# Editing a nanobody against a bacterial phosphopantetheine-binding protein

Target, a bacterial phosphopantetheine-binding protein: MNDTPASSTLLAIKNIVARIKRKPELAHSLADTADLIDEVGLDSLEMLQFMLELEESLNILIDFDRLEFSSLRSIQQLAGLLDTMPRRMPATGAV

Starting nanobody (VHH): EVQLVESGGGLVQPGGSLRLSCVGSGRIVLIKDWGWYRQAPGQEPEFLARISLYGDTDYADSVKGRFTISRDLAKSTVYLQMDYLKPEDTAVYYCNAGWLGSSGEAWGQGTQVTVSS

Predicted structure:
Amino acid sequence: MNDTPASSTLLAIKNIVARIKRKPELAHSLADTADLIDEVGLDSLEMLQFMLELEESLNILIDFDRLEFSSLRSIQQLAGLLDTMPRRMPATGAV
Amino acid sequence: EVQLVESGGGLVQPGGSLRLSCVGSGRIVLIKDWGWYRQAPGQEPEFLARISLYGDTDYADSVKGRFTISRDLAKSTVYLQMDYLKPEDTAVYYCNAGWLGSSGEAWGQGTQVTVSS
């Protein structure tokens, strides 16, 4: 019953991390609760690239005020938070 | 923990230019934006400029067109280019960094800028 948003958004996170770190195996080997800060170890340029690729891949606008540090310590928690971010929709969307 | 250290201040004549630098260290990956503030003696701190992780900038009206904020993420450094300096720009200039989430920030120790003929 729970949407497995973790499968879609979580997979996107893993694929982006694998690309940024240039380690294709990470797309499959990262645990669902992987820590981006102390385990993966993104630097500031990688973090910028990560955020931009997330926004593009998920079609969202990331609210950095809602992106608490703790959510970066579990990509499963991050995925859940990203699913709550506003979509990049045309003004008014379907009208 | 994030530490910020400003440099580049000094004495300059009116109409002159200075470039301030702010070097970050520690957990700098968590910074969502950087800012510059200044404080003259007996005054409250004044916001000058801010730059986001994405490079979007915002300026106080008092410095628009004269000050330019920029950053180099590879060097963990933020800059403030100050042109057409006036005596009223005399102050201690502070670098500020805001962290991801709604509540964390760090401040530098400040660098003195004096504009005097």

The target site is mostly helical, with hydrophobic residues such as I37, L48, M51, F64 and F69 alongside the acidic D43, E55, D65 and E68. The binder meets it with its three CDR loops and framework residue L73. Numbering is sequential along each chain and follows no antibody scheme. All structures and outcomes are computed, and none is confirmed by experiment.

## 1. L30Y

In CDR1 of the starting binder, L30 rests against target F69. Tyrosine here is predicted to weaken binding greatly. The complex cannot be modelled reliably, so the cause is unclear, and leucine stays.

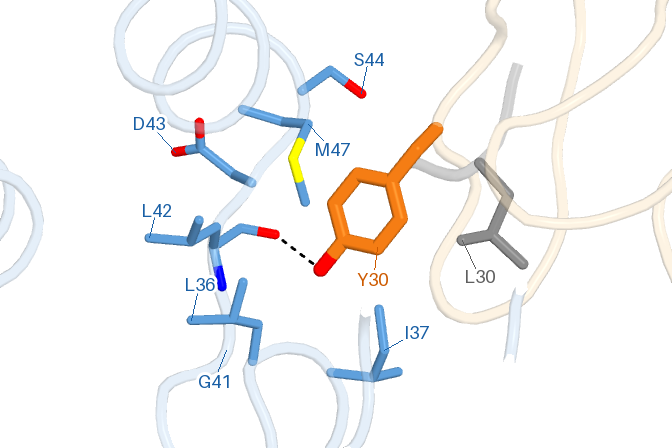
L30Y near target I37, D43 and M47, with the old side chain gray, the new one orange and target residues blue. Only one of the repeated predictions is pictured each time, with dashes for its possible hydrogen bonds; the text follows the consensus of the predictions, so the two can differ.

## 2. Y54R

Binder Y54, in CDR2, lies against target L48, M51, L52, E55 and F64 and hydrogen bonds to E55. With arginine, predicted affinity decreases. R54 forms a salt bridge with E55 and a hydrogen bond to the backbone of target I62, but these apparently cannot replace the ring's hydrophobic packing.

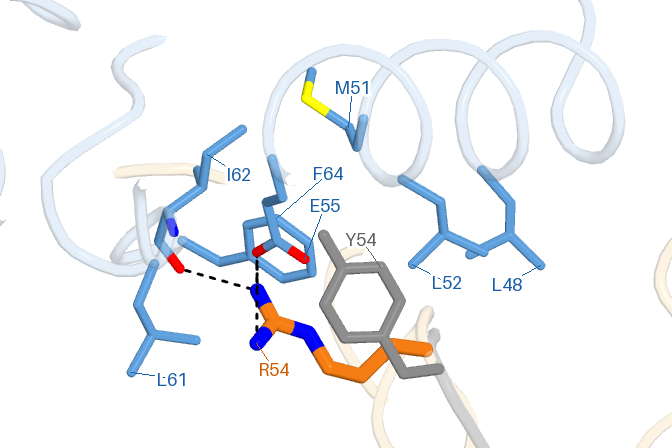
Y54R with target L48, M51, E55, I62 and F64.

## 3. V29I

Binder V29, in CDR1, nestles against target I37, D43 and M47. Isoleucine underperforms by a wide margin in silico. It keeps I37 and D43 but loses M47, a modest change for so large an effect. The extra carbon may disturb how the loop sits.

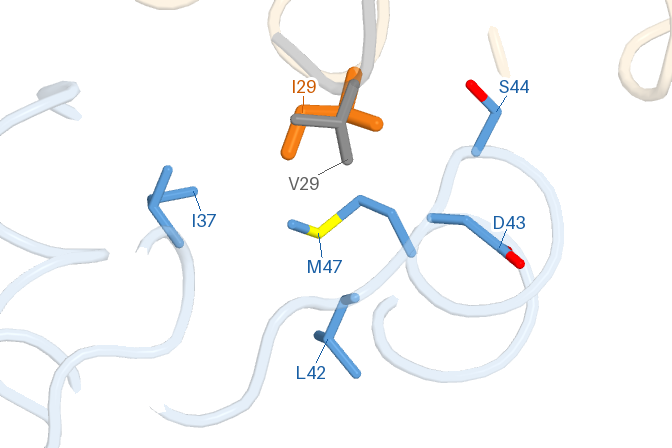
V29I with target I37, D43 and M47.

## 4. V29L

Leucine lengthens the same valine and moves its branch point outward, beside target I37, D43 and M47. Predicted binding is sharply reduced. No dependable binding geometry emerges, but together with isoleucine the result suggests that space here is limited.

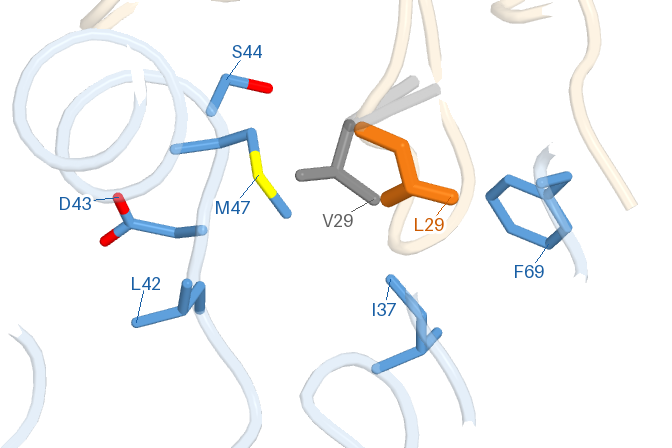
V29L with target I37, D43, M47 and F69.

## 5. G101E/S102P

In the binder's CDR3, G101 makes backbone-to-backbone hydrogen bonds with target F64 and L67, and S102 does so with D65. The paired edits are predicted to weaken binding severely, and the binder's placement becomes uncertain. Glutamate restricts a backbone that glycine leaves flexible, while proline removes an amide hydrogen, so either could disrupt the pairing.

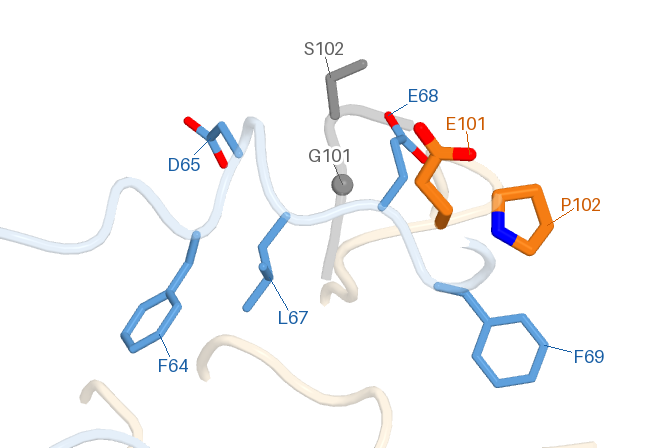
G101E/S102P overlaid on the earlier design's pose, with target F64, D65 and L67.

## 6. R27W/K32L

In CDR1, binder R27 forms a salt bridge with target D38 but lies near the like-charged target R73. Binder K32 touches target F64 and pairs with D65. Replacing both makes predicted affinity fall steeply, leaving no trustworthy model of the complex. Lost charge pairing is a plausible cause, though neither edit is tested alone.

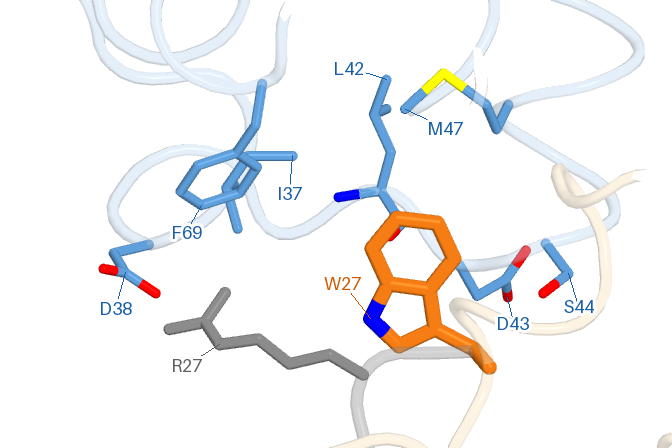
R27W overlaid on the earlier design's pose, with target I37, D38 and D43.

## 7. R27Y/V29Y

Tyrosines replace binder R27, the partner of target D38, and V29, which contacts target I37, D43 and M47. The design falls far below the best design so far in silico, and its contacts cannot be assigned. Crowding at position 29 would fit the earlier results, but the loss of arginine may also contribute.

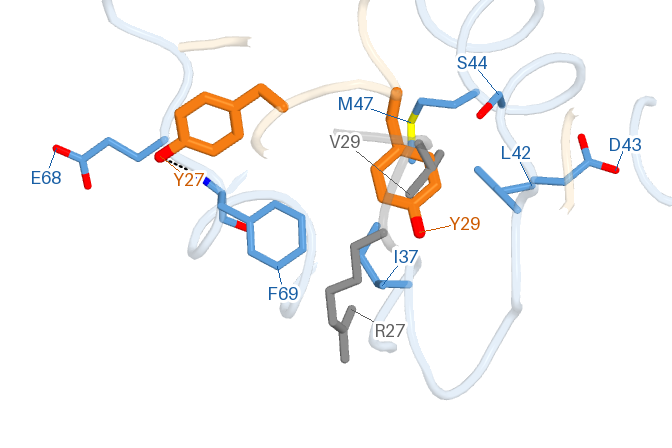
R27Y/V29Y with target I37, D43, M47 and F69.

## 8. G101S/S102G

These edits swap the CDR3 residues that bond to the backbone of target F64, D65 and L67. Predicted binding is greatly reduced, with no well-defined docking. The loop's composition is unchanged, which suggests that the exact position of its glycine matters, although the two edits cannot be separated.

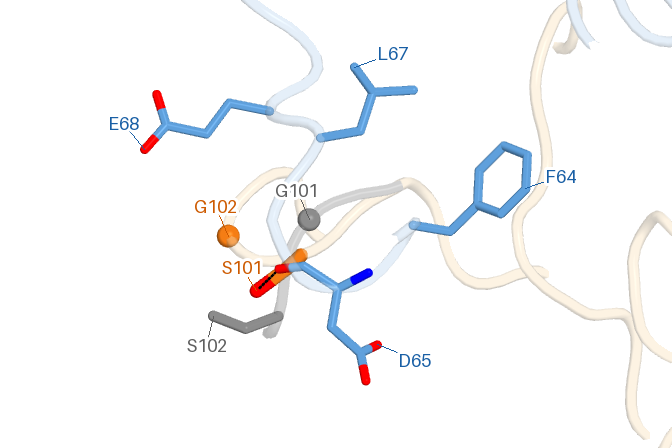
G101S/S102G with target F64, D65, L67 and E68.

## 9. G101M

Binder G101, the backbone partner of target F64 and L67, now changes alone. Methionine is predicted to weaken binding markedly. Although the binder cannot be placed with confidence, this isolates position 101, where the loop probably needs a conformation or close approach that a side chain hinders.

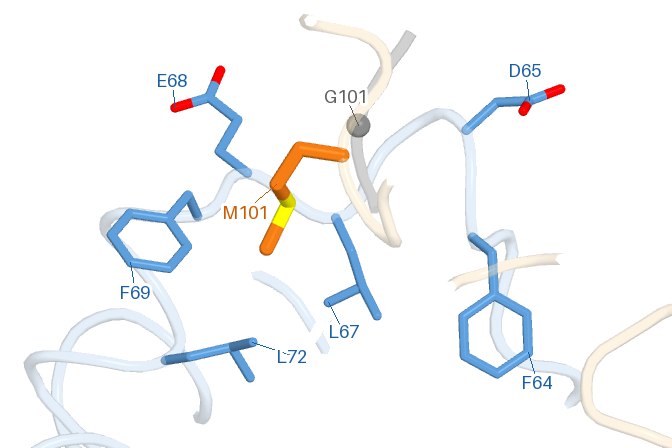
G101M with target F64, L67, F69 and L72.

## 10. Y54H

Histidine puts a smaller, more polar ring where binder Y54 covers the target patch around L48, M51 and F64 and bonds to E55. Predicted affinity decreases sharply, and the modelled arrangement is unreliable. As with arginine, the likely loss is tyrosine's broad hydrophobic face.

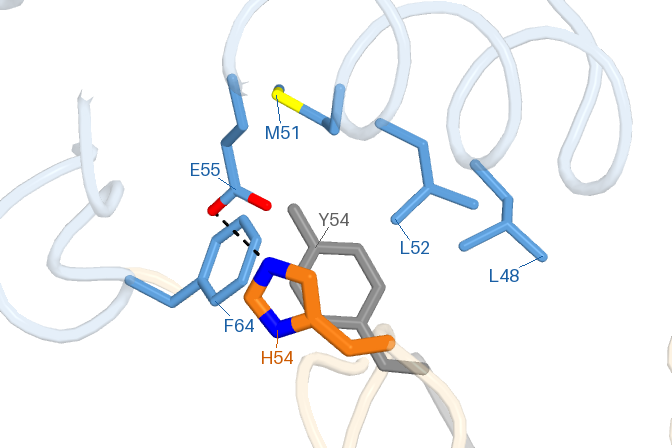
Y54H with target L48, M51, L52, E55 and F64.

## 11. L30F

The best design so far is still the starting nanobody, whose L30 touches target F69. Phenylalanine at this position underperforms in silico. Its ring reaches target I37 and L72 as well as F69, so the contacts do not explain the decline.

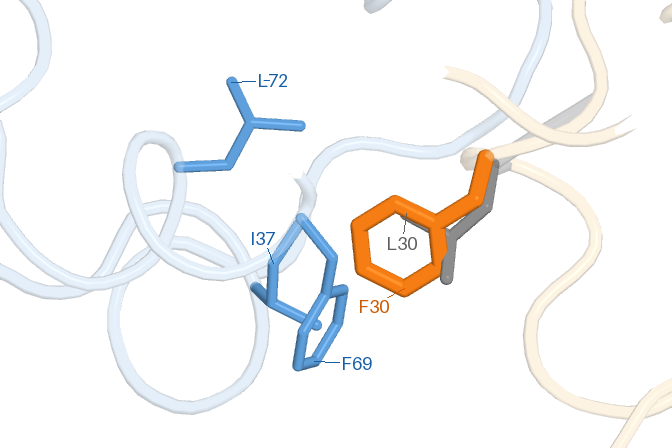
L30F with target I37, F69 and L72.

## 12. W99L

Binder W99, in CDR3, has no consistent contact with the target. With leucine, predicted binding is improved, and the edit is carried forward. L99 makes no consistent contact either, but binder S102 gains a hydrogen bond to target E68. Removing the bulky indole may let the loop settle more favorably.

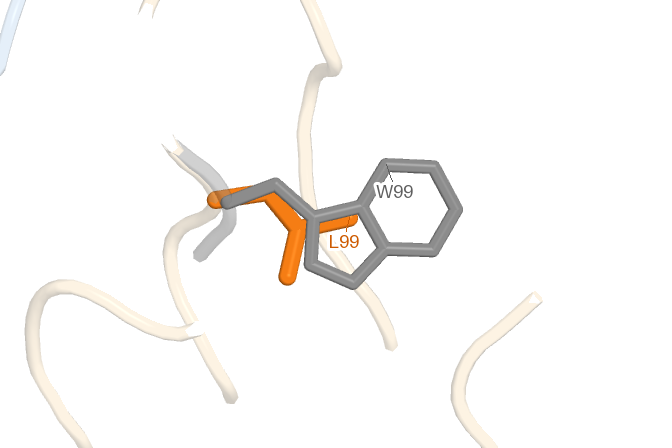
W99L, with no target residue near enough to be drawn.

## 13. L100M

In the design carrying W99L, the neighboring L100 sits against target F64 and L67. Methionine is predicted to strengthen binding and is kept. M100 has the same partners, while binder V29 regains a contact with target D43 seen at the start. The flexible, unbranched chain may fit this hydrophobic surface more closely.

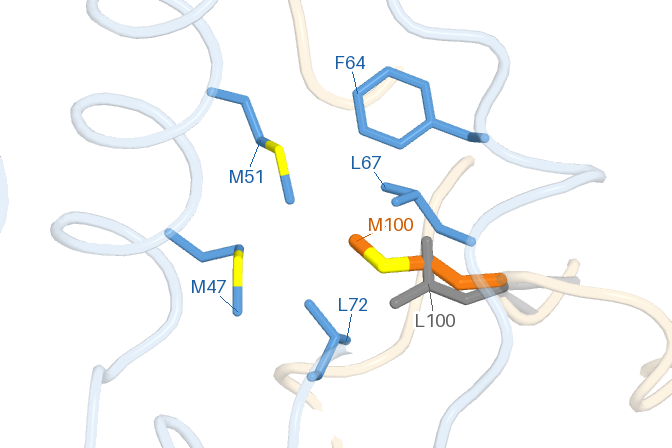
L100M with target M47, M51, F64 and L67.

## 14. L30Y/S103G

These edits are added to W99L/L100M. Binder L30 contacts target F69, whereas S103, in CDR3, has no persistent target partner. Predicted affinity increases, and both edits are retained. Y30 lies against target I37, F69 and L72, G103 grazes F69, and binder L99 now also meets F69.

L30Y alone is strongly unfavorable in design 1, and phenylalanine reaches the same target residues without benefit in design 11. The altered CDR3 may therefore help accommodate a ring at position 30, but the gain cannot be assigned to either edit alone.

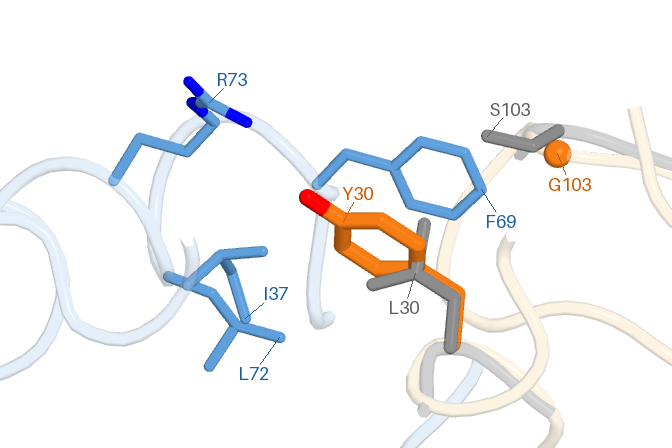
L30Y/S103G with target I37, F69, L72 and R73.

## 15. L53Q

Binder L53, in CDR2, leans on target L48 and F64. Glutamine leaves predicted binding far weaker than in the best design so far. Q53 keeps F64 but loses L48, probably because a polar amide is poorly suited to this hydrophobic patch. Leucine stays.

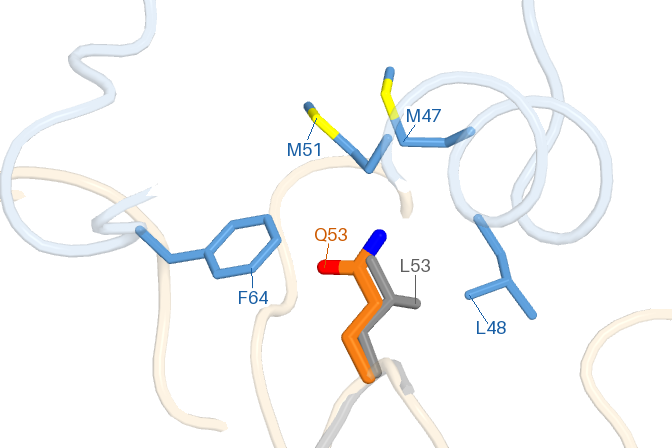
L53Q with target M47, L48, M51 and F64.

## 16. S102D

Binder S102 now hydrogen bonds to target E68 through both its backbone and its side chain. With aspartate, predicted binding is essentially unchanged, and the edit is not kept. D102 holds no lasting target contact, perhaps because E68 repels it, while binder L73 gains a contact with target S44. That gain may offset the loss, or the serine bonds may contribute little.

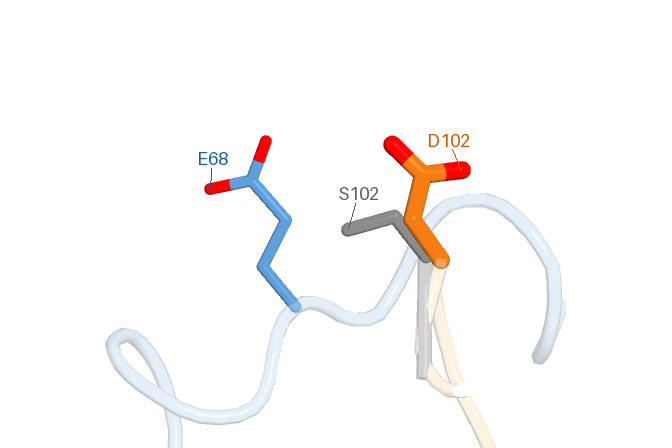
S102D with target E68.

## The final design and what the target favors

The best design overall is design 14, which carries L30Y/W99L/L100M/S103G and far outperforms the starting nanobody in silico. Its interface is predicted with confidence.

Final sequence: EVQLVESGGGLVQPGGSLRLSCVGSGRIVYIKDWGWYRQAPGQEPEFLARISLYGDTDYADSVKGRFTISRDLAKSTVYLQMDYLKPEDTAVYYCNAGLMGSGGEAWGQGTQVTVSS

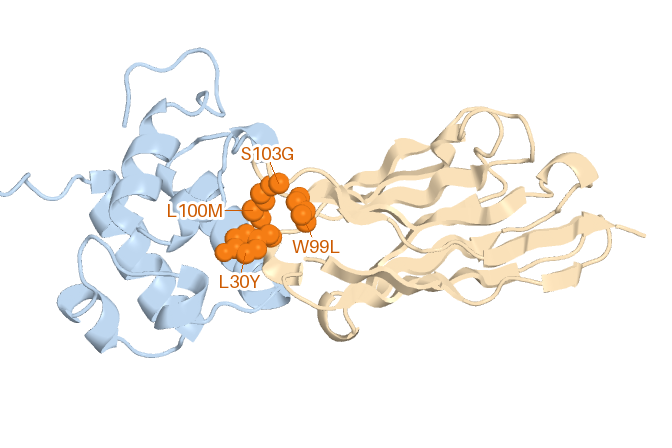
The final complex, with the target pale blue, the binder pale orange and side chains that differ from the start as orange spheres.

The predictions favor a binder that covers the target's hydrophobic surface with closely fitting side chains. In CDR2, this means a nonpolar L53 against target L48 and F64, and Y54, which combines broad packing with a hydrogen bond to target E55. In CDR3, they favor leucine over tryptophan at 99, methionine at 100, and glycine at 101 for backbone pairing with target F64 and L67. Position 102 accepts serine or aspartate.

In CDR1, they favor a compact V29 beside target I37. Y30, against target F69, is favored only in combination with L99, M100 and G103. Binder K32 keeps its salt bridge to target D65, and framework L73 its packing against target L45 and L48, although neither is tested alone. Binder R27 no longer pairs with target D38 in the final model, so its value is uncertain.

The predictions argue against larger side chains at binder position 29, replacing G101, more polar residues at 53 or 54, and removing the charges at 27 and 32 together.